The target is mevalonate kinase from Methanosarcinales: MITTCAAPGKIYLFGEHAVVYGEHAIACAVELRTRVAVKRSNDISISSNIGTTGLDFQMHPYVSSAIQKLGSPDVSIEITSRIPVGSGLGSSAAVTVATLEAINIECGLGYDKTNIAKMAHEIEQTVQGAASPTDTFVSTFGGVVEIPSRKKLDILDCGIVIGNTNKGASPKKNRTTCKTGSPT

The starting nanobody, numbered sequentially along its chain: QVQLVESGGGLVQAGGSLRLSCAASGLTGPFYFMGWFRQAPGKEREFVAAISKNGSAAYADSVKGRFTISRDNSKNTQYLQMNSLKPEDTAVYYCAAARKPFDYGSGDFEYWGQGTQVTVSS

Folding the sequences together gives this model.
């Protein structure tokens, strides 16, 4: 049996810097996804485009921490991302949540989404030394979210186009191009 | 503002060696990850090697045993020693770096260099 969970990437529509200072922000999940496939195994293994490791808190800190958080079950994990390299759309929270959910379902642990969000937040604190509860919430529940209230908002009735202009520049300085879909 | 500058590319005969360097400026303190990607004409950019700040390294299967990544945290510099080069290694090589940890294969390098050409003649 294999359980596959896909967690969305994330963009801030408004107020990304304001979240740091306690002001309001709006974030939304995007359709570009990271997929985590989990099956039971004889060992712990983590596979990605860089190859296969066991638990590896240097190269797979979030996935390894998620496995450990859930009692280190013998699982084989495969990570696949459709998020373009250098786009800025990837999320450690997304990987953490997808890993926890896939193990939860595959091993029949019975955690609900609130449990998953809380565990993901704790893992982020352990790995980074600090974490945003907002990123964990968006990765767990999806949709468009007002911060700090974490209230889900109506889905935008439009398309969002994100362009990669990583020609000759640092990916951190690459511009994400966003526009609404066709006028109606 | 952070800049990554690659050096050490060039033309080499098959079976030869090159050492790529990537120096970072505009940041104090070490990156969590440093790494190399490459892109051949008409192909997607692909992972080559990465190294964490504690020295743990990962390699694409196509380069394992031939390439070695290393870093000098005091200089914010990483190196790629490329031995036993093959024509298939011909590509533009990009250095990359990230301040924050991520699970490799699912995360984002934050900073990228302009690239350096490596050409391996048969």
């Amino acid at each position: 049996m294999i359980t596959t969970c896909a967690a969305p990437g994330k963009i801030y529509l408004f107020g990304e810097h304001a979240v740091v200072y306690g002001e309001h922000a709006i974030a939304c999940a995007v359709e570009l996804r990271t997929r985590v496939a989990v099956k039971r195994s004889n060992d712990i293994s983590i596979s990605s485009n860089i190859g296969t490791t066991g638990l590896d808190f240097q190269m797979h800190p979030y996935v390894s921490s998620a496995i450990q958080k859930l009692g280190s079950p013998d699982v084989s994990i495969e990570i696949t991302s459709r998020i373009p390299v250098g786009s800025g759309l990837g999320s450690s929270a997304a990987v953490t949540v997808a890993t926890l959910e896939a193990i939860n379902i595959e091993c029949g642990l019975g955690y609900d989404k609130t449990n998953i969000a809380k565990m993901a937040h704790e893992i982020e604190q352990t790995v980074q030394g600090a974490a945003s509860p907002t990123d964990t919430f968006v990765s767990t529940f999806g949709g468009v979210v007002e911060i700090p209230s974490r209230k889900k908002l109506d889905i935008l009735d439009c398309g969002i186009v994100i362009g990669n202009t990583n020609k000759g520049a640092s990916p951190k300085k690459n511009r994400t191009t966003c526009k609404t879909g066709s006028p109606t | 503002q952070v800049q990554l500058v690659e050096s050490g590319g060039g033309l080499v005969q098959a079976g030869g060696s090159l050492r790529l360097s990537c120096a970072a400026s505009g940041l104090t303190g070490p990156f969590y990850f440093m790494g190399w990607f490459r892109q051949a004409p008409g192909k997607e950019r692909e992972f080559v090697a990465a190294i964490s700040k504690n020295g743990s390294a990962a390699y694409a299967d196509s380069v394992k045993g031939r390439f070695t990544i290393s870093r000098d945290n005091s200089k914010n510099t990483q190196y790629l020693q490329m031995n036993s080069l093959k024509p298939e290694d011909t590509a533009v090589y990009y250095c990359a770096a990230a301040r924050k940890p991520f699970d490799y294969g699912s995360g984002d390098f934050e900073y990228w260099g302009q690239g350096t050409q490596v050409t391996v003649s048969s």

All structures and binding changes here are computed predictions, and none has been confirmed by measurement.

## Positions 59, 104 and 106

Do Y to L at position 59, Y to R at 104 and S to D at 106 help predicted binding, hurt it or neither? Binder Y59 grazes target I50. In CDR3, Y104 rests on I50 and pairs backbones with target M59, while S106 meets target V95.

Neither, by prediction, so the start remains the working design. R104 keeps I50 but loses the backbone bond, and D106 moves to target T34. The changes may offset each other.

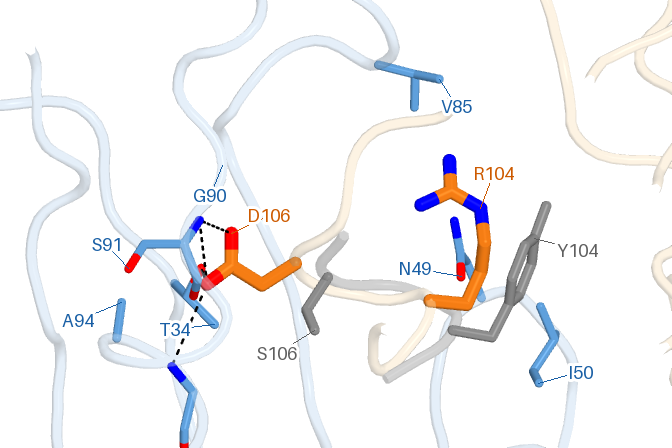
Y to R at 104 and S to D at 106 near target T34, I50 and V95, with old side chains gray, new ones orange and the target blue. Only one of the repeated predictions is pictured each time, with dashes for its possible hydrogen bonds; the discussion ignores those that don't recur across predictions.

## Positions 103, 106 and 110

Suppose we make D to K at position 103, S to E at 106 and E to W at 110: what happens? D103 hydrogen-bonds to the backbone of target Y62 and V63, S106 touches V95, and E110 has no stable partner.

Predicted binding weakens sharply, and the mutant has no reliable placement. Lysine cannot accept hydrogen bonds as aspartate does, which may contribute.

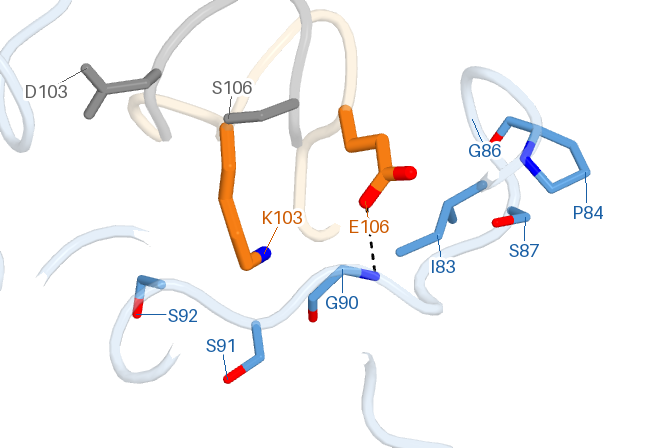
D to K at 103 and S to E at 106, with target G86, S87 and S92.

## Positions 104, 105 and 107

Is weaker binding predicted from Y to G at position 104, G to L at 105 and G to D at 107? Y104 holds target I50 and M59, G105 brushes the region around target N49, and G107 makes no lasting contact.

No, better binding is expected, and this becomes the working design. The binder shifts: L105's backbone bonds to target N49, D107 pairs backbones with V85, and binder D108 reaches S91. Removing the bulky tyrosine may let CDR3 settle differently.

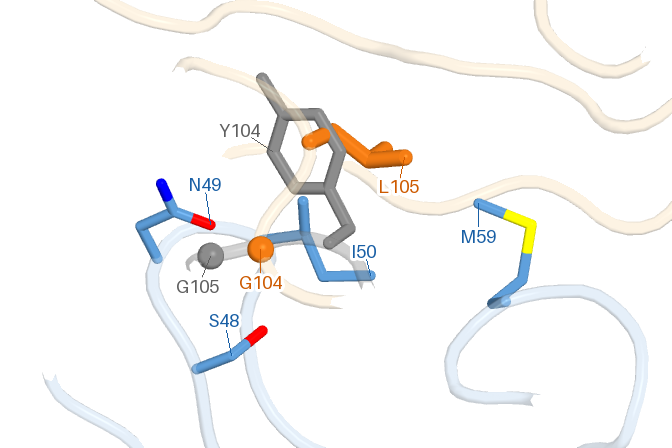
Y to G at 104 and G to L at 105 beside target S48, N49, I50 and M59.

## Positions 33, 52 and 103

Would F to D at position 33, S to N at 52 and D to E at 103 change modelled binding? F33 lies against target M59, S52 hydrogen-bonds to Q58, and D103 grips the Y62 and V63 backbone.

Yes, the mutant is predicted to bind far more weakly, with no dependable pose. Putting a charge beside methionine or lengthening the aspartate could each be costly.

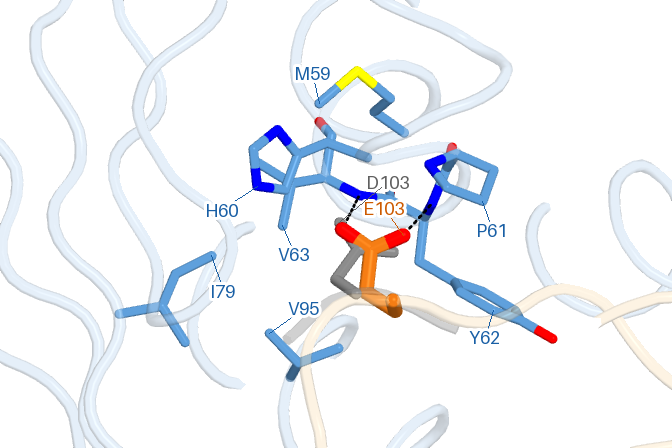
D to E at 103 near target H60, Y62 and V63.

## Positions 52, 102 and 104

How should we classify S to Y at position 52, F to Y at 102 and G to F at 104? S52 bonds to target Q58, F102 skims M59, P61 and Y62, and G104 skims S48 and N49.

As strongly affinity-reducing, by prediction. No trustworthy complex emerges. Every substitution adds bulk, so crowding is plausible.

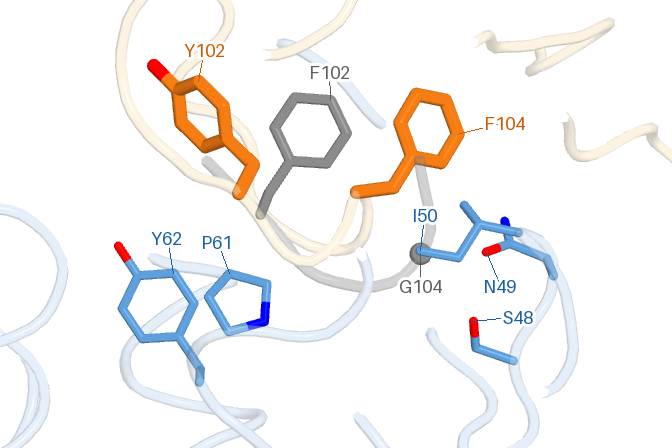
G to F at 104 and F to Y at 102, with target N49, I50, P61 and Y62.

## Positions 52, 54 and 106

What if we introduce S to A at position 52, N to G at 54 and S to T at 106? In CDR2, S52 and N54 hydrogen-bond to target Q58, while CDR3's S106 bonds to target N49.

Binding is predicted to improve, and this mutant becomes the working design. A52 rests against Q58, which now bonds to the backbone of binder G54, G55 and S56. Smaller side chains may let that loop approach. T106 meets target V95 and pairs backbones with S91.

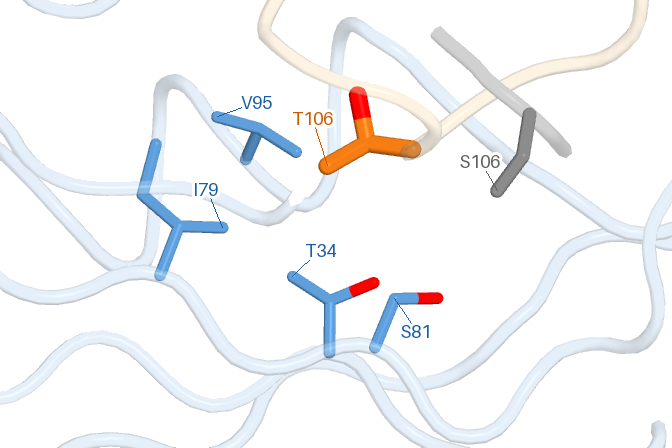
S to T at 106 near target T34, S81 and V95, with the old binder overlaid on the new pose.

## Positions 32, 107 and 108

Would poorer binding be expected from Y to F at position 32, D to N at 107 and D to S at 108? Y32 bonds to the backbone of target F57 and Q58, D107 touches G90, and D108 bonds to the backbone from G86 to G88.

Yes, weaker binding is predicted. F32 lacks the bonding hydroxyl, and S108 only brushes target S91. N107's new bond to the I83 backbone apparently cannot compensate.

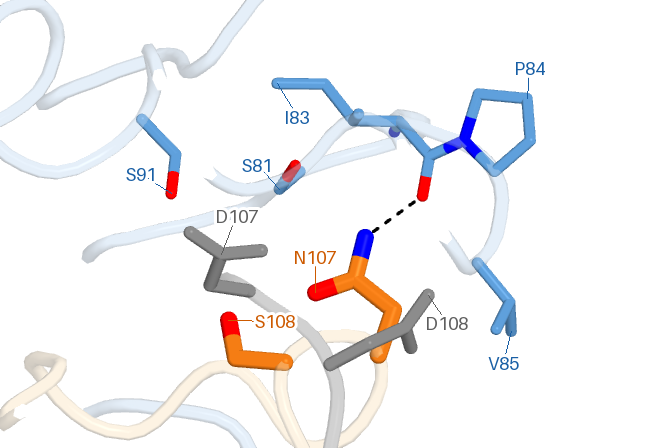
D to N at 107 and D to S at 108 near target I83 and S91, with the old binder overlaid on the new pose.

## Positions 54, 59 and 102

Does computed binding differ with G to D at position 54, Y to F at 59 and F to Y at 102? G54's backbone bonds to target Q58, while Y59 lightly meets I50 and F102 the patch around P61.

Yes, predicted binding falls steeply, and the pose is uncertain. Aspartate may disturb the CDR2 turn, though Y102 also appeared in an earlier mutant that fared badly.

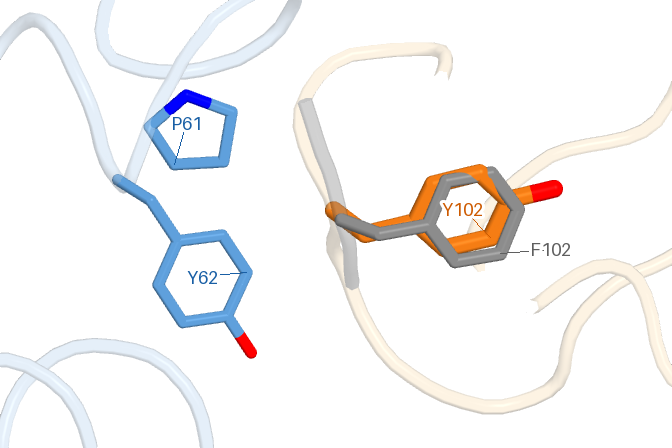
F to Y at 102 beside target P61 and Y62.

## Positions 32, 59 and 105

Are Y to L at position 32, Y to S at 59 and L to R at 105 favorable, unfavorable or neutral? Y32 bonds to target F57 and Q58, Y59 grazes I50, and L105 lies against N49 and I50.

They are predicted to be unfavorable. The binder shifts, L32 loses steady contact, and R105 moves to target G90 and S91. Losing the tyrosine's bonds and the leucine's nonpolar fit may both matter.

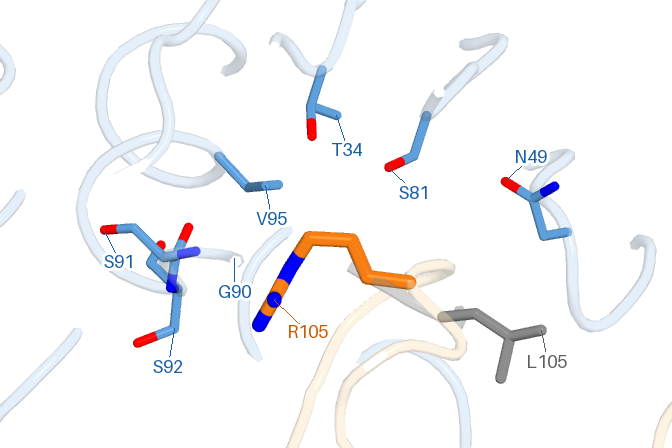
L to R at 105 near target N49, G90 and S91.

## Positions 58, 105 and 106

Suppose we make A to G at position 58, L to G at 105 and T to A at 106: what follows? A58 and L105 touch target I50, while T106 engages S91 and V95.

Little change in binding is predicted, so the working design stays. Side-chain contacts thin out, but G105's backbone bonds to target T34, N49 and S81, perhaps balancing the loss.

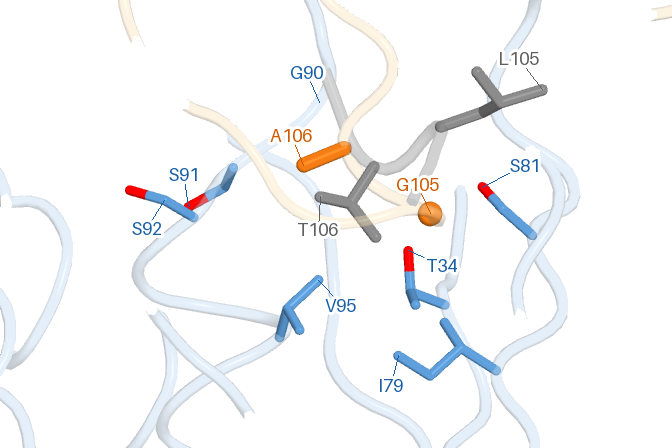
L to G at 105 and T to A at 106 near target T34, S81 and V95, with the old binder overlaid on the new pose.

## Positions 52, 104 and 107

Should A to T at position 52, G to H at 104 and D to Y at 107 weaken predicted binding? A52 rests on target Q58, G104 skims the loop around N49, and D107 touches G90.

Yes, much weaker binding is expected. T52 bonds to Q58, H104 bonds to N49, and Y107 reaches target S91. Yet binder G54 and G55 release Q58, suggesting that added bulk displaces backbone contacts.

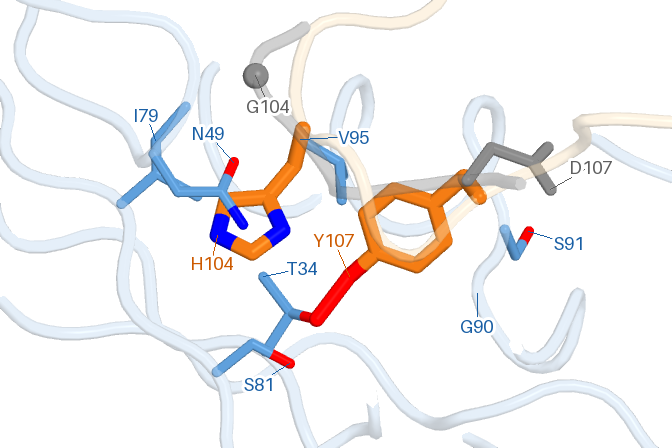
D to Y at 107 and G to H at 104, with target N49, I79, G90 and S91.

## Positions 58, 59 and 102

Would A to G at position 58, Y to K at 59 and F to P at 102 make any difference? A58 touches target I50, Y59 grazes it, and F102 only brushes M59, P61 and Y62.

Yes, binding is predicted to strengthen, giving a new working design. P102 nestles against target I50, M59 and P61, perhaps because its compact ring fits and stiffens CDR3. As the pose shifts, binder S56 bonds to target D56 and D103 to the S92 backbone, while Y32 loses its bonds.

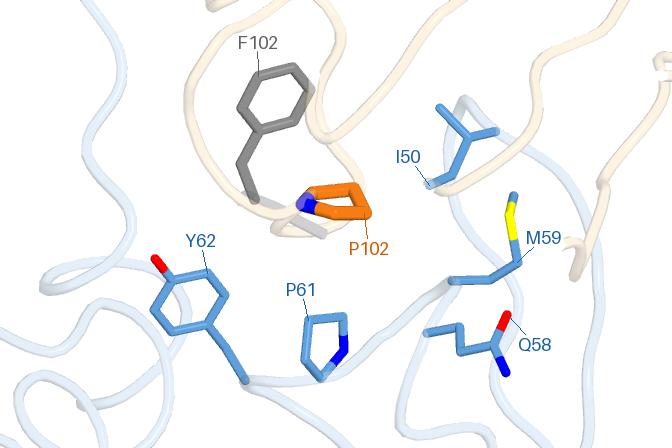
F to P at 102 among target I50, M59 and P61.

## Positions 32, 101 and 102

Where do Y to F at position 32, P to R at 101 and P to N at 102 fall? Y32 now only skims the target, P101 rests on target Y62 and V127, and P102 on I50, M59 and P61.

They are predicted to reduce affinity greatly. R101 bonds to the V127 backbone, but N102 makes only slight contact and binder D103 leaves target S92. Removing both prolines may loosen the loop.

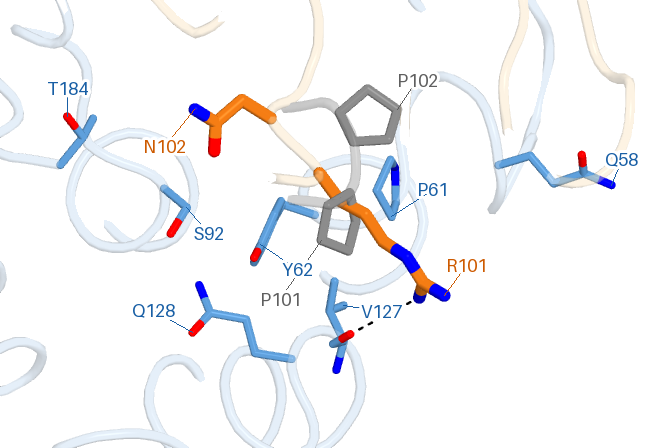
P to N at 102 and P to R at 101 near target P61, Y62 and V127.

## Positions 33, 57 and 107

What happens with F to Y at position 33, A to P at 57 and D to M at 107? F33 touches target I50 and M59, A57 grazes M59, and D107 bonds to the backbone of S87, G88 and G90.

Binding is expected to weaken a great deal. Y33 keeps only M59, and M107 trades the hydrogen bonds for contact with target V85. Methionine seems poorly suited to this loop's exposed polar backbone.

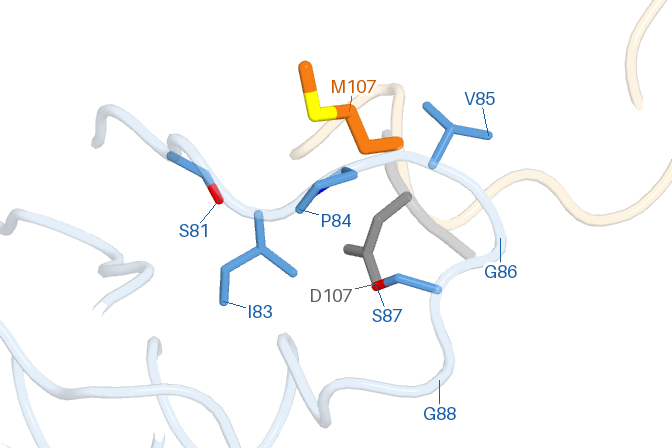
D to M at 107 beside target V85, S87 and G88.

## Positions 52, 104 and 105

Would one expect a loss from A to S at position 52, G to Y at 104 and L to G at 105? A52 meets target Q58, G104's backbone bonds to S48 and N49, and L105 touches V95.

Yes, a large loss is predicted. Y104 reaches target T34, I79, S81 and V95, and S52 bonds to Q58, but binder G55 and S56 lose their backbone bonds to Q58. Again, extra side-chain contacts may come at the backbone's expense.

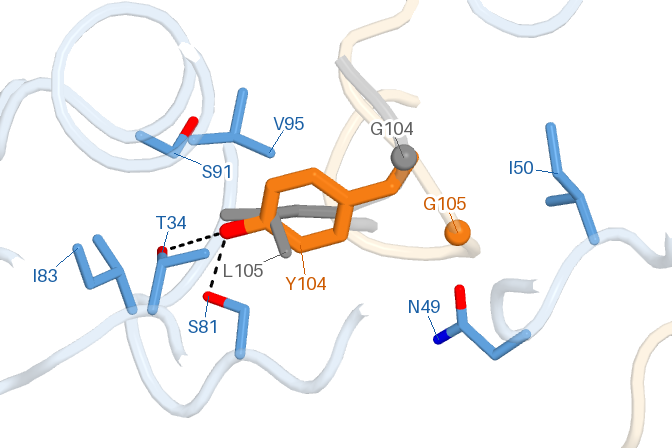
G to Y at 104 and L to G at 105 near target T34, N49, S81 and V95.

## What this target wants

The best design, predicted to bind far better than the start, carries A52, G54, G58, K59, P102, G104, L105, T106 and D107: QVQLVESGGGLVQAGGSLRLSCAASGLTGPFYFMGWFRQAPGKEREFVAAIAKGGSAGKADSVKGRFTISRDNSKNTQYLQMNSLKPEDTAVYYCAAARKPPDGLTDDFEYWGQGTQVTVSS

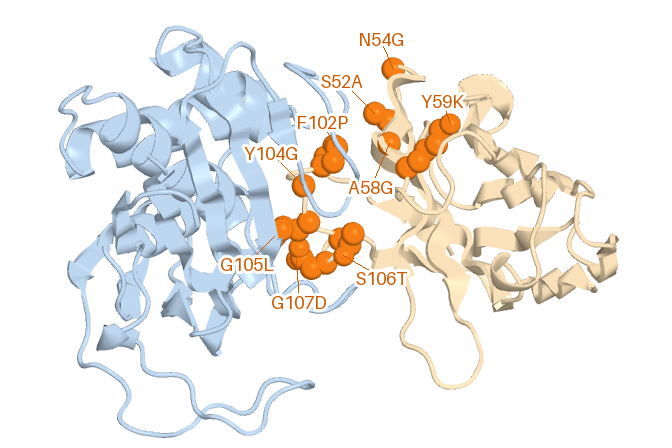
The final complex, with the target pale blue, the binder pale orange and changed side chains as orange spheres.

Substitutions came in groups, so individual credit is uncertain. The predictions favor small binder residues at 52, 54 and 104, which seem to let backbone atoms reach target Q58 and N49. They favor aspartate at 103, near target S92, and at 107, against the glycine-rich loop from G86 to G90.

Nonpolar binder residues supply the rest: F33, F47 and P102 around target I50, P101 on Y62 and V127, L105 on V95, and F37 and W112 on V85, which T106 also touches. Position 59 appears more tolerant.

The predictions argue against bulk at 52, replacing either aspartate, removing the paired prolines, or restoring a ring at 104 once CDR3 has settled around glycine.